The target is an acetyltransferase (GNAT) family protein from Halobacteria.

Target sequence: MTERQADDRNGTNDRDEADDENEATGECETGENEPEHTVVAATMAELDALVDLWLALASDQREAGSHLRVEPNAQVVRDRLAEGIVSEEVFLARVRPTKDAPPGEASSGDDPVGFVLVSRERGSYERDADRGFVDALFVQPGARGRGIGSSLLDRGERRLAAAGVDVVGIEAMASNVDARRLYRRRGYELHRVELEKKLPDR

Starting minibinder: SDRAFRRILREIREYAADGRIPDELADFLVSVVEDGISVREALYTIARFKAPGEIDDEEIDFAIRVLREYRRALRR

In silico complex, binder last:
């Protein structure tokens, strides 16, 4: 029932992480003990912005070889995000505005710079573990290197754990070495491999 | 199709009779099918039911499944 045709999940993971070790040191001191970014559950008020982020992700995946078209799927993406918002399965990140921001750049500090979408497996087959998935994880290029992707991933994983999920899956394009290294560093192990073969032209 | 719509309505009413969803949610889902409310509008309305925790995860999962079946039936 999820849109498992989505090479998007594989591609979404290409761009989400810089080095998590910098965040793990705890050396980041924002003034007044405020974090430099926040992660919150999405509401329907952010739906349009989230669709834009997903479409940007899909465009990047197309450049990486995804078979998923972008514009023809905008309504399907909107419906999927709305369903995820209702289920509290979408979380978004915002960067805290700096005090030195130029006047009159009223902040799109309310605009999300990244998001995560998770899901629970809802099949009719009985299994020995309750499974969940990170269906999409994206951070805008200008916001990377700040641990936002790790924060989003952590939040999505906590949501799934609260729902009783035992194992969480994530997919990455085979060529995306950086995403695969990040996920391994965060405890993900290779579970399933997908292979494809181009058939002769008709 | 009328057959698909009748099946969807029957399932909603059975869940409500079994106490698996609140009557308010059931009444709303019935109105979606009978009044031809769009799936998008229905999701906006259901989002308002969640606060403050008036609908649990299982009830939301049912509602989303109904809306997906309804969307499929509309494409007939």

Every structure and every verdict on binding here comes from computation, not from experiment.

## Position 43

Should we expect Leu43 to Phe to boost binding? No, a decline is predicted, and the starting design remains the parent. Leu43, in the binder's third helix, packs against the target's Ala82, Glu83 and Val86. The variant yields no reliable binding pose, so there are no new contacts to compare. The larger ring may be hard to accommodate in this particular parent.

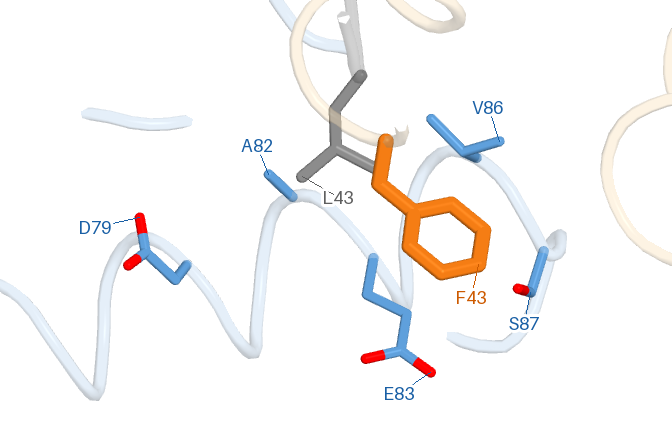
Leu43 to Phe near target Ala82, Glu83 and Val86, with the old side chain gray, the new one orange and target residues blue. These views use one predicted model apiece and draw its polar contacts as dashes; the text follows the consensus of the predictions, so the two can differ.

## Position 58

Suppose Glu58 to Ser is introduced. What happens to binding? Probably little change at all, and the parent stays. This position in the fourth helix makes no lasting contact with the target as either residue, so the lost charge seems to matter little.

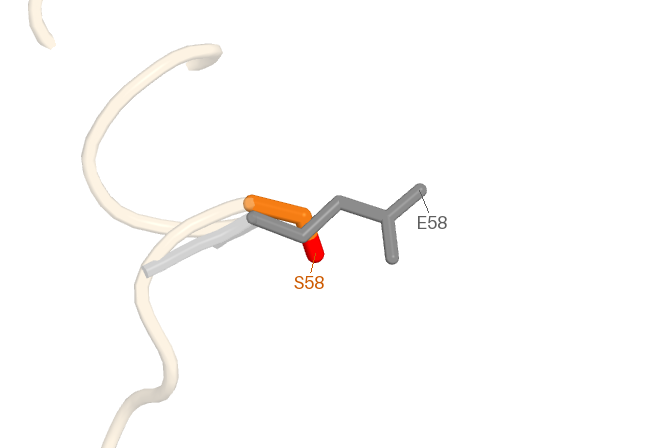
Glu58 to Ser, with no target residue close enough to draw.

## Positions 46 and 76

How does binding shift, if at all, with Ile46 to Leu and Arg76 to Gln? It shifts sharply upward in the prediction, and this variant becomes the parent. Ile46, in the third helix, only grazes the target's Val86, whereas Leu46 packs against it. Residue 76, at the binder's tail, has no stable target contact before or after. Leucine branches farther from the backbone and may reach the valine more easily, though the pairing prevents us from crediting either substitution alone.

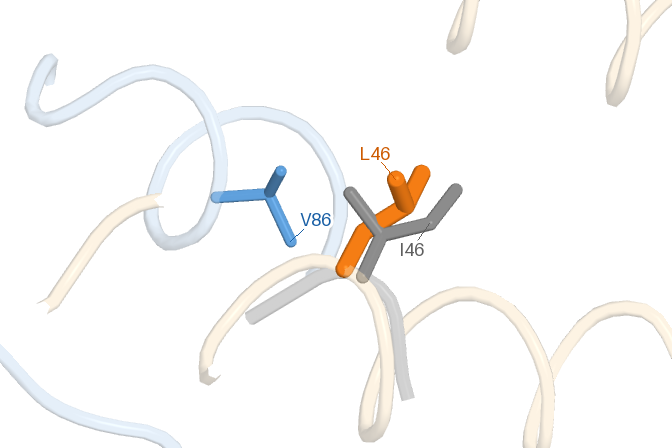
Ile46 to Leu beside target Val86.

## Position 40

Will Arg40 to Glu strengthen binding? Yes, a boost is likely, and Glu40 is carried forward. Arg40, in the third helix, puts a positive charge close to the target's Arg78. Glutamate turns that repulsion into a salt bridge, which apparently outweighs the cost of lying near the target's negative Asp79.

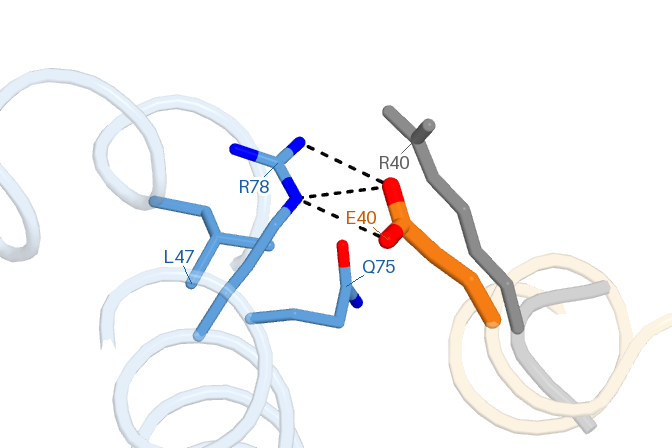
Arg40 to Glu near target Leu47, Gln75 and Arg78.

## Leucine at 40

Suppose we now change Glu40 to Leu. What follows? Binding would probably weaken, so glutamate stays. Leucine packs against the target's Arg78 but cannot form the salt bridge. Elsewhere, the binder's Asp57 and Arg71 stop packing on target Arg120 and Asp79, respectively. Nonpolar contact seems a poor exchange for the charge pair.

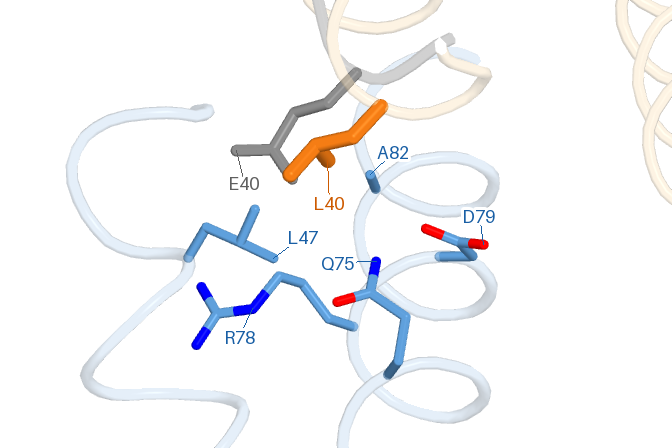
Glu40 to Leu near target Arg78 and Asp79.

## Positions 43 and 46

Which way does binding move with Leu43 to Met and Leu46 to Phe? The prediction moves downward, and the parent is kept. Met43 still meets the target's Ala82, Glu83 and Val86, and Phe46 still meets Val86. The binder's Lys50 gains a salt bridge with target Glu88, while Ile64 takes over from Ile60 in packing on target Val86. These contacts do not explain the decline, and either substitution could be responsible.

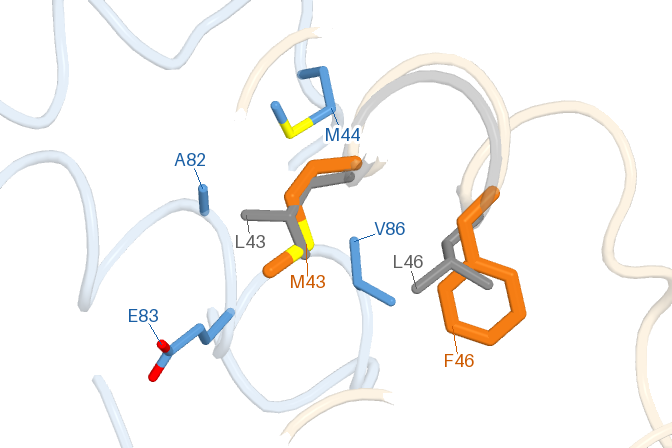
Leu43 to Met and Leu46 to Phe near target Ala82, Glu83 and Val86.

## Positions 43, 44 and 64

Should we expect a gain from Leu43 to Phe, Tyr44 to Lys and Ile64 to Val together? Yes, a gain is predicted, and all three pass into the new parent. Phe43 keeps leucine's contacts with the target's Ala82, Glu83 and Val86. Lys44 packs on target Met44 as tyrosine does, although its charge lies near target Arg78. In the fourth helix, Ile64 packs on target Glu83, while the shorter Val64 only brushes that area.

Elsewhere, the binder's Val39 now packs on target Asp79, and Glu40 adds packing on target Leu47 and a hydrogen bond to Gln75. The binder's Asp57 loses its contacts with target Arg120 and Arg159, and Ile60 leaves target Val86. The interface appears to lean more on the third helix. No single substitution earns the credit, but Phe43, unfavorable alone in the starting design, evidently depends on its surroundings.

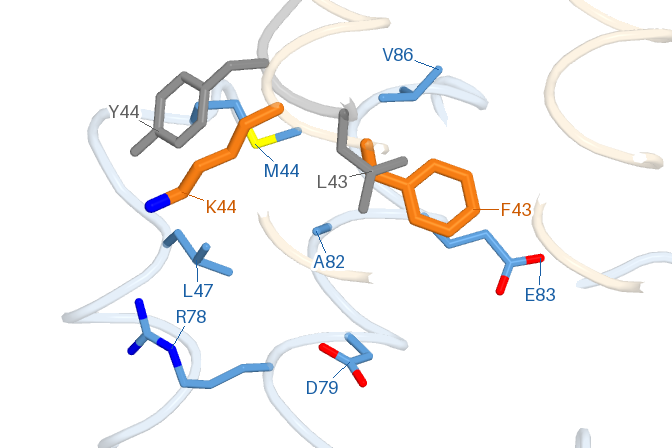
Leu43 to Phe and Tyr44 to Lys near target Met44, Arg78, Ala82, Glu83 and Val86.

## Positions 50, 68 and 75

Imagine introducing Lys50 to Pro, Arg68 to Gln and Arg75 to Ser. What happens? Binding would probably weaken greatly, and none is kept. Lys50 hydrogen-bonds to the backbone of target Val86 and forms a salt bridge with Glu88. Proline does neither and may also distort the third helix. Gln68 reduces arginine's salt bridge with target Glu83 to a hydrogen bond, and Ser75 gives up a faint touch on target Val76. The lost charge pairs are plausible causes, but we cannot divide the blame.

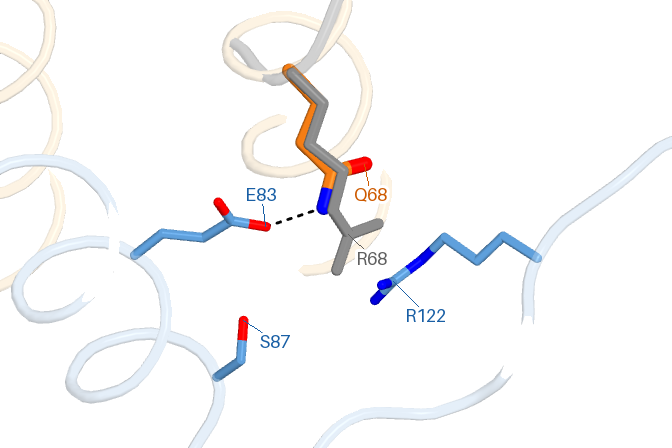
Arg68 to Gln near target Glu83, Ser87 and Arg122.

## Position 39

Does binding shift with Val39 to Arg? It shifts steeply downward in the model, so valine stays. Both residues pack on the target's Asp79, and arginine adds a salt bridge with Glu83. However, the pose moves, and the binder's Arg71 loses its own bridge to Glu83. The newcomer may compete for an acid that already has partners.

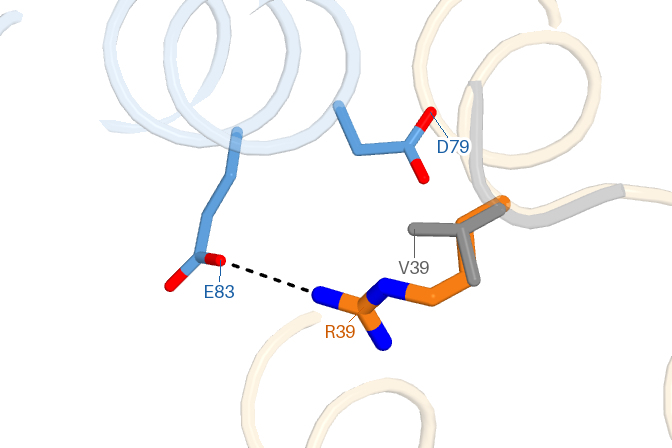
Val39 to Arg near target Asp79 and Glu83.

## Glutamine at 40

Can we expect Glu40 to Gln to help? No, expect a large decline, which leaves the parent in place. Glutamine keeps the packing on target Arg78 and a backbone hydrogen bond with Asp79. It loses the salt bridge to Arg78, the hydrogen bond to Gln75 and the packing on Leu47. Since the two side chains are nearly the same shape, the negative charge is probably what counts.

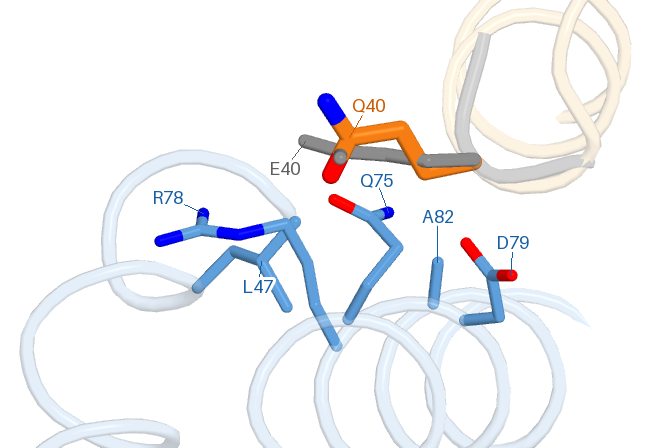
Glu40 to Gln near target Leu47, Gln75, Arg78 and Asp79.

## Tryptophan at 40

Suppose Glu40 goes to Trp instead. What becomes of binding? It would probably weaken, and glutamate is retained. The ring packs on the target's Leu47, Arg78 and Asp79, but the salt bridge and the hydrogen bond to Gln75 disappear. The binder's Arg71 also comes close to the like charge of target Arg122. Broader packing may soften the loss relative to glutamine, without making up for the missing charge.

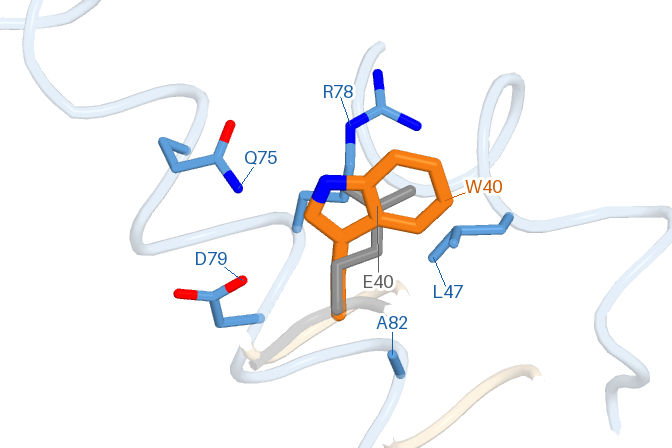
Glu40 to Trp near target Leu47, Gln75, Arg78 and Asp79.

## Positions 43, 46 and 50

Where does binding go with Phe43 to Trp, Leu46 to Phe and Lys50 to His? Far downward, by prediction, and the parent stands. The binder adopts a different pose, with Trp43 on the target's Met44 and Val86, away from Ala82 and Glu83. Phe46 loses leucine's hold on Val86, and His50 keeps none of lysine's contacts with Val86 and Glu88. The added rings may crowd this face of the helix, though their separate effects are unknown.

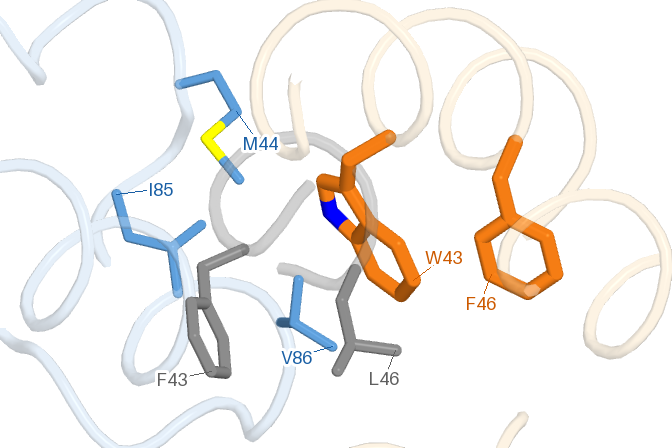
Phe43 to Trp and Leu46 to Phe near target Met44, Ile85 and Val86, with the old binder laid onto the new pose.

## Positions 31 and 66

Are Ser31 to Gly and Val66 to Ala likely to boost binding? No, expect essentially no change, and neither is adopted. These positions, in the second and fourth helices, have no persistent target contact before or after. Trimming them seems to leave the interface undisturbed.

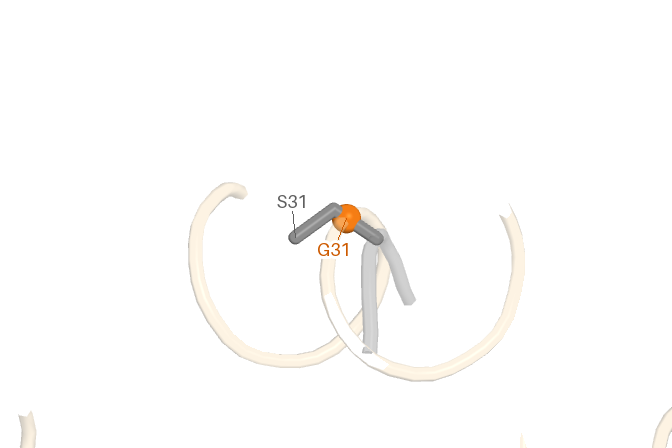
Ser31 to Gly, with no target residue near enough to draw.

## Position 44

What if the binder's Lys44 is changed to Leu? Binding would probably weaken, so lysine stays. Both side chains pack on the target's Met44, and leucine even removes the like charge near target Arg78. The contacts therefore leave this result unexplained.

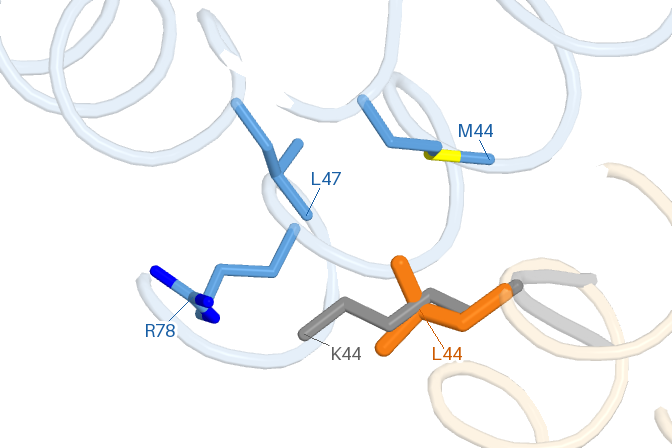
Lys44 to Leu near target Met44, Leu47 and Arg78.

## Positions 43 and 75

How does binding respond to Phe43 to Asn with Arg75 to His? It is predicted to drop sharply, and the parent is unchanged. In the parent, Phe43 covers the target's Ala82, Glu83 and Val86, while Arg75 just skims Val76. The variant has no dependable pose. A small polar residue on that largely nonpolar patch is the likelier cause, although His75 cannot be cleared.

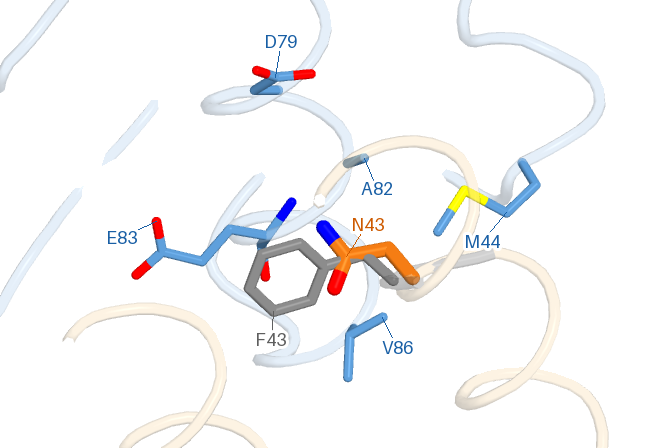
Phe43 to Asn near target Ala82, Glu83 and Val86, with the variant laid onto the earlier design's pose.

## Position 68

Should we expect Arg68 to Leu to improve binding? No, a steep decline is predicted, and arginine stays. Arg68, in the fourth helix, packs on the target's Glu83 and Arg122 and forms a salt bridge with Glu83. Leucine keeps only the packing on Glu83. The bridge appears to be worth more than relief from the like charge of Arg122.

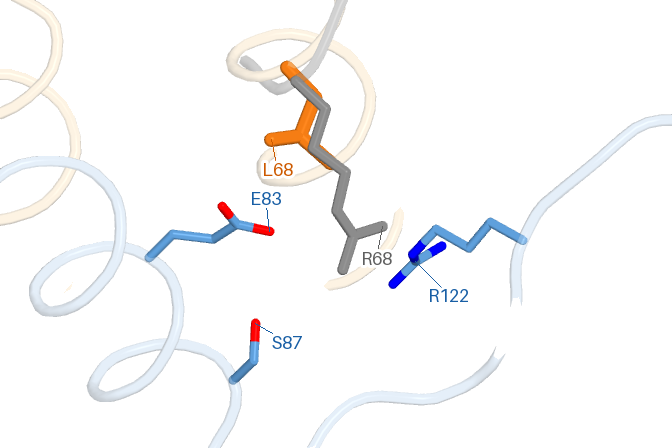
Arg68 to Leu near target Glu83, Ser87 and Arg122.

## What the target wants

The best design carries Arg40 to Glu, Leu43 to Phe, Tyr44 to Lys, Ile46 to Leu, Ile64 to Val and Arg76 to Gln. It is predicted to bind far better than the start, with a confidently modelled interface.

Final sequence: SDRAFRRILREIREYAADGRIPDELADFLVSVVEDGISVEEAFKTLARFKAPGEIDDEEIDFAVRVLREYRRALRQ

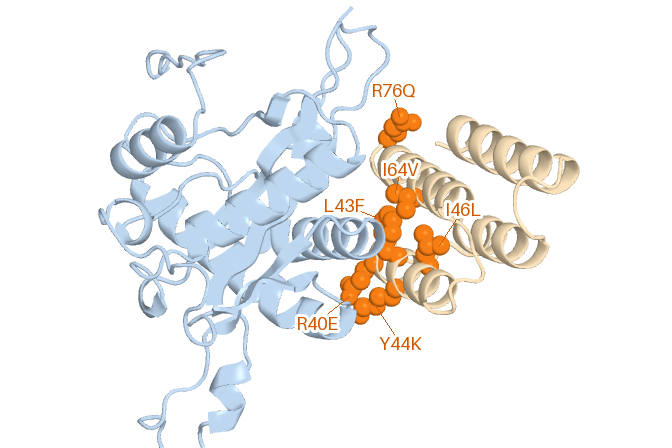
The final complex, with the target pale blue, the binder pale orange and side chains that differ from the start as orange spheres.

The predictions favor a nonpolar center on the binder's third helix. Phe43 lies on target Ala82, Glu83 and Val86, with Leu46 also on Val86, Ala47 on target Met44 and the compact Val39 on target Asp79. Phenylalanine's advantage at 43 is seen only in combination with other substitutions.

Around that center, they favor matched charges: glutamate at 40 for target Arg78, lysine at 50 for target Glu88 and the Val86 backbone, and arginines at 68 and 71 for target Glu83. Lysine is preferred to leucine at 44, for reasons that remain unclear.

The predictions argue against a neutral or positive residue at 40, arginine at 39 and an uncharged residue at 68. Variants with Asn43, Trp43, Phe46, Pro50 or His50 also fare poorly, though each includes other substitutions.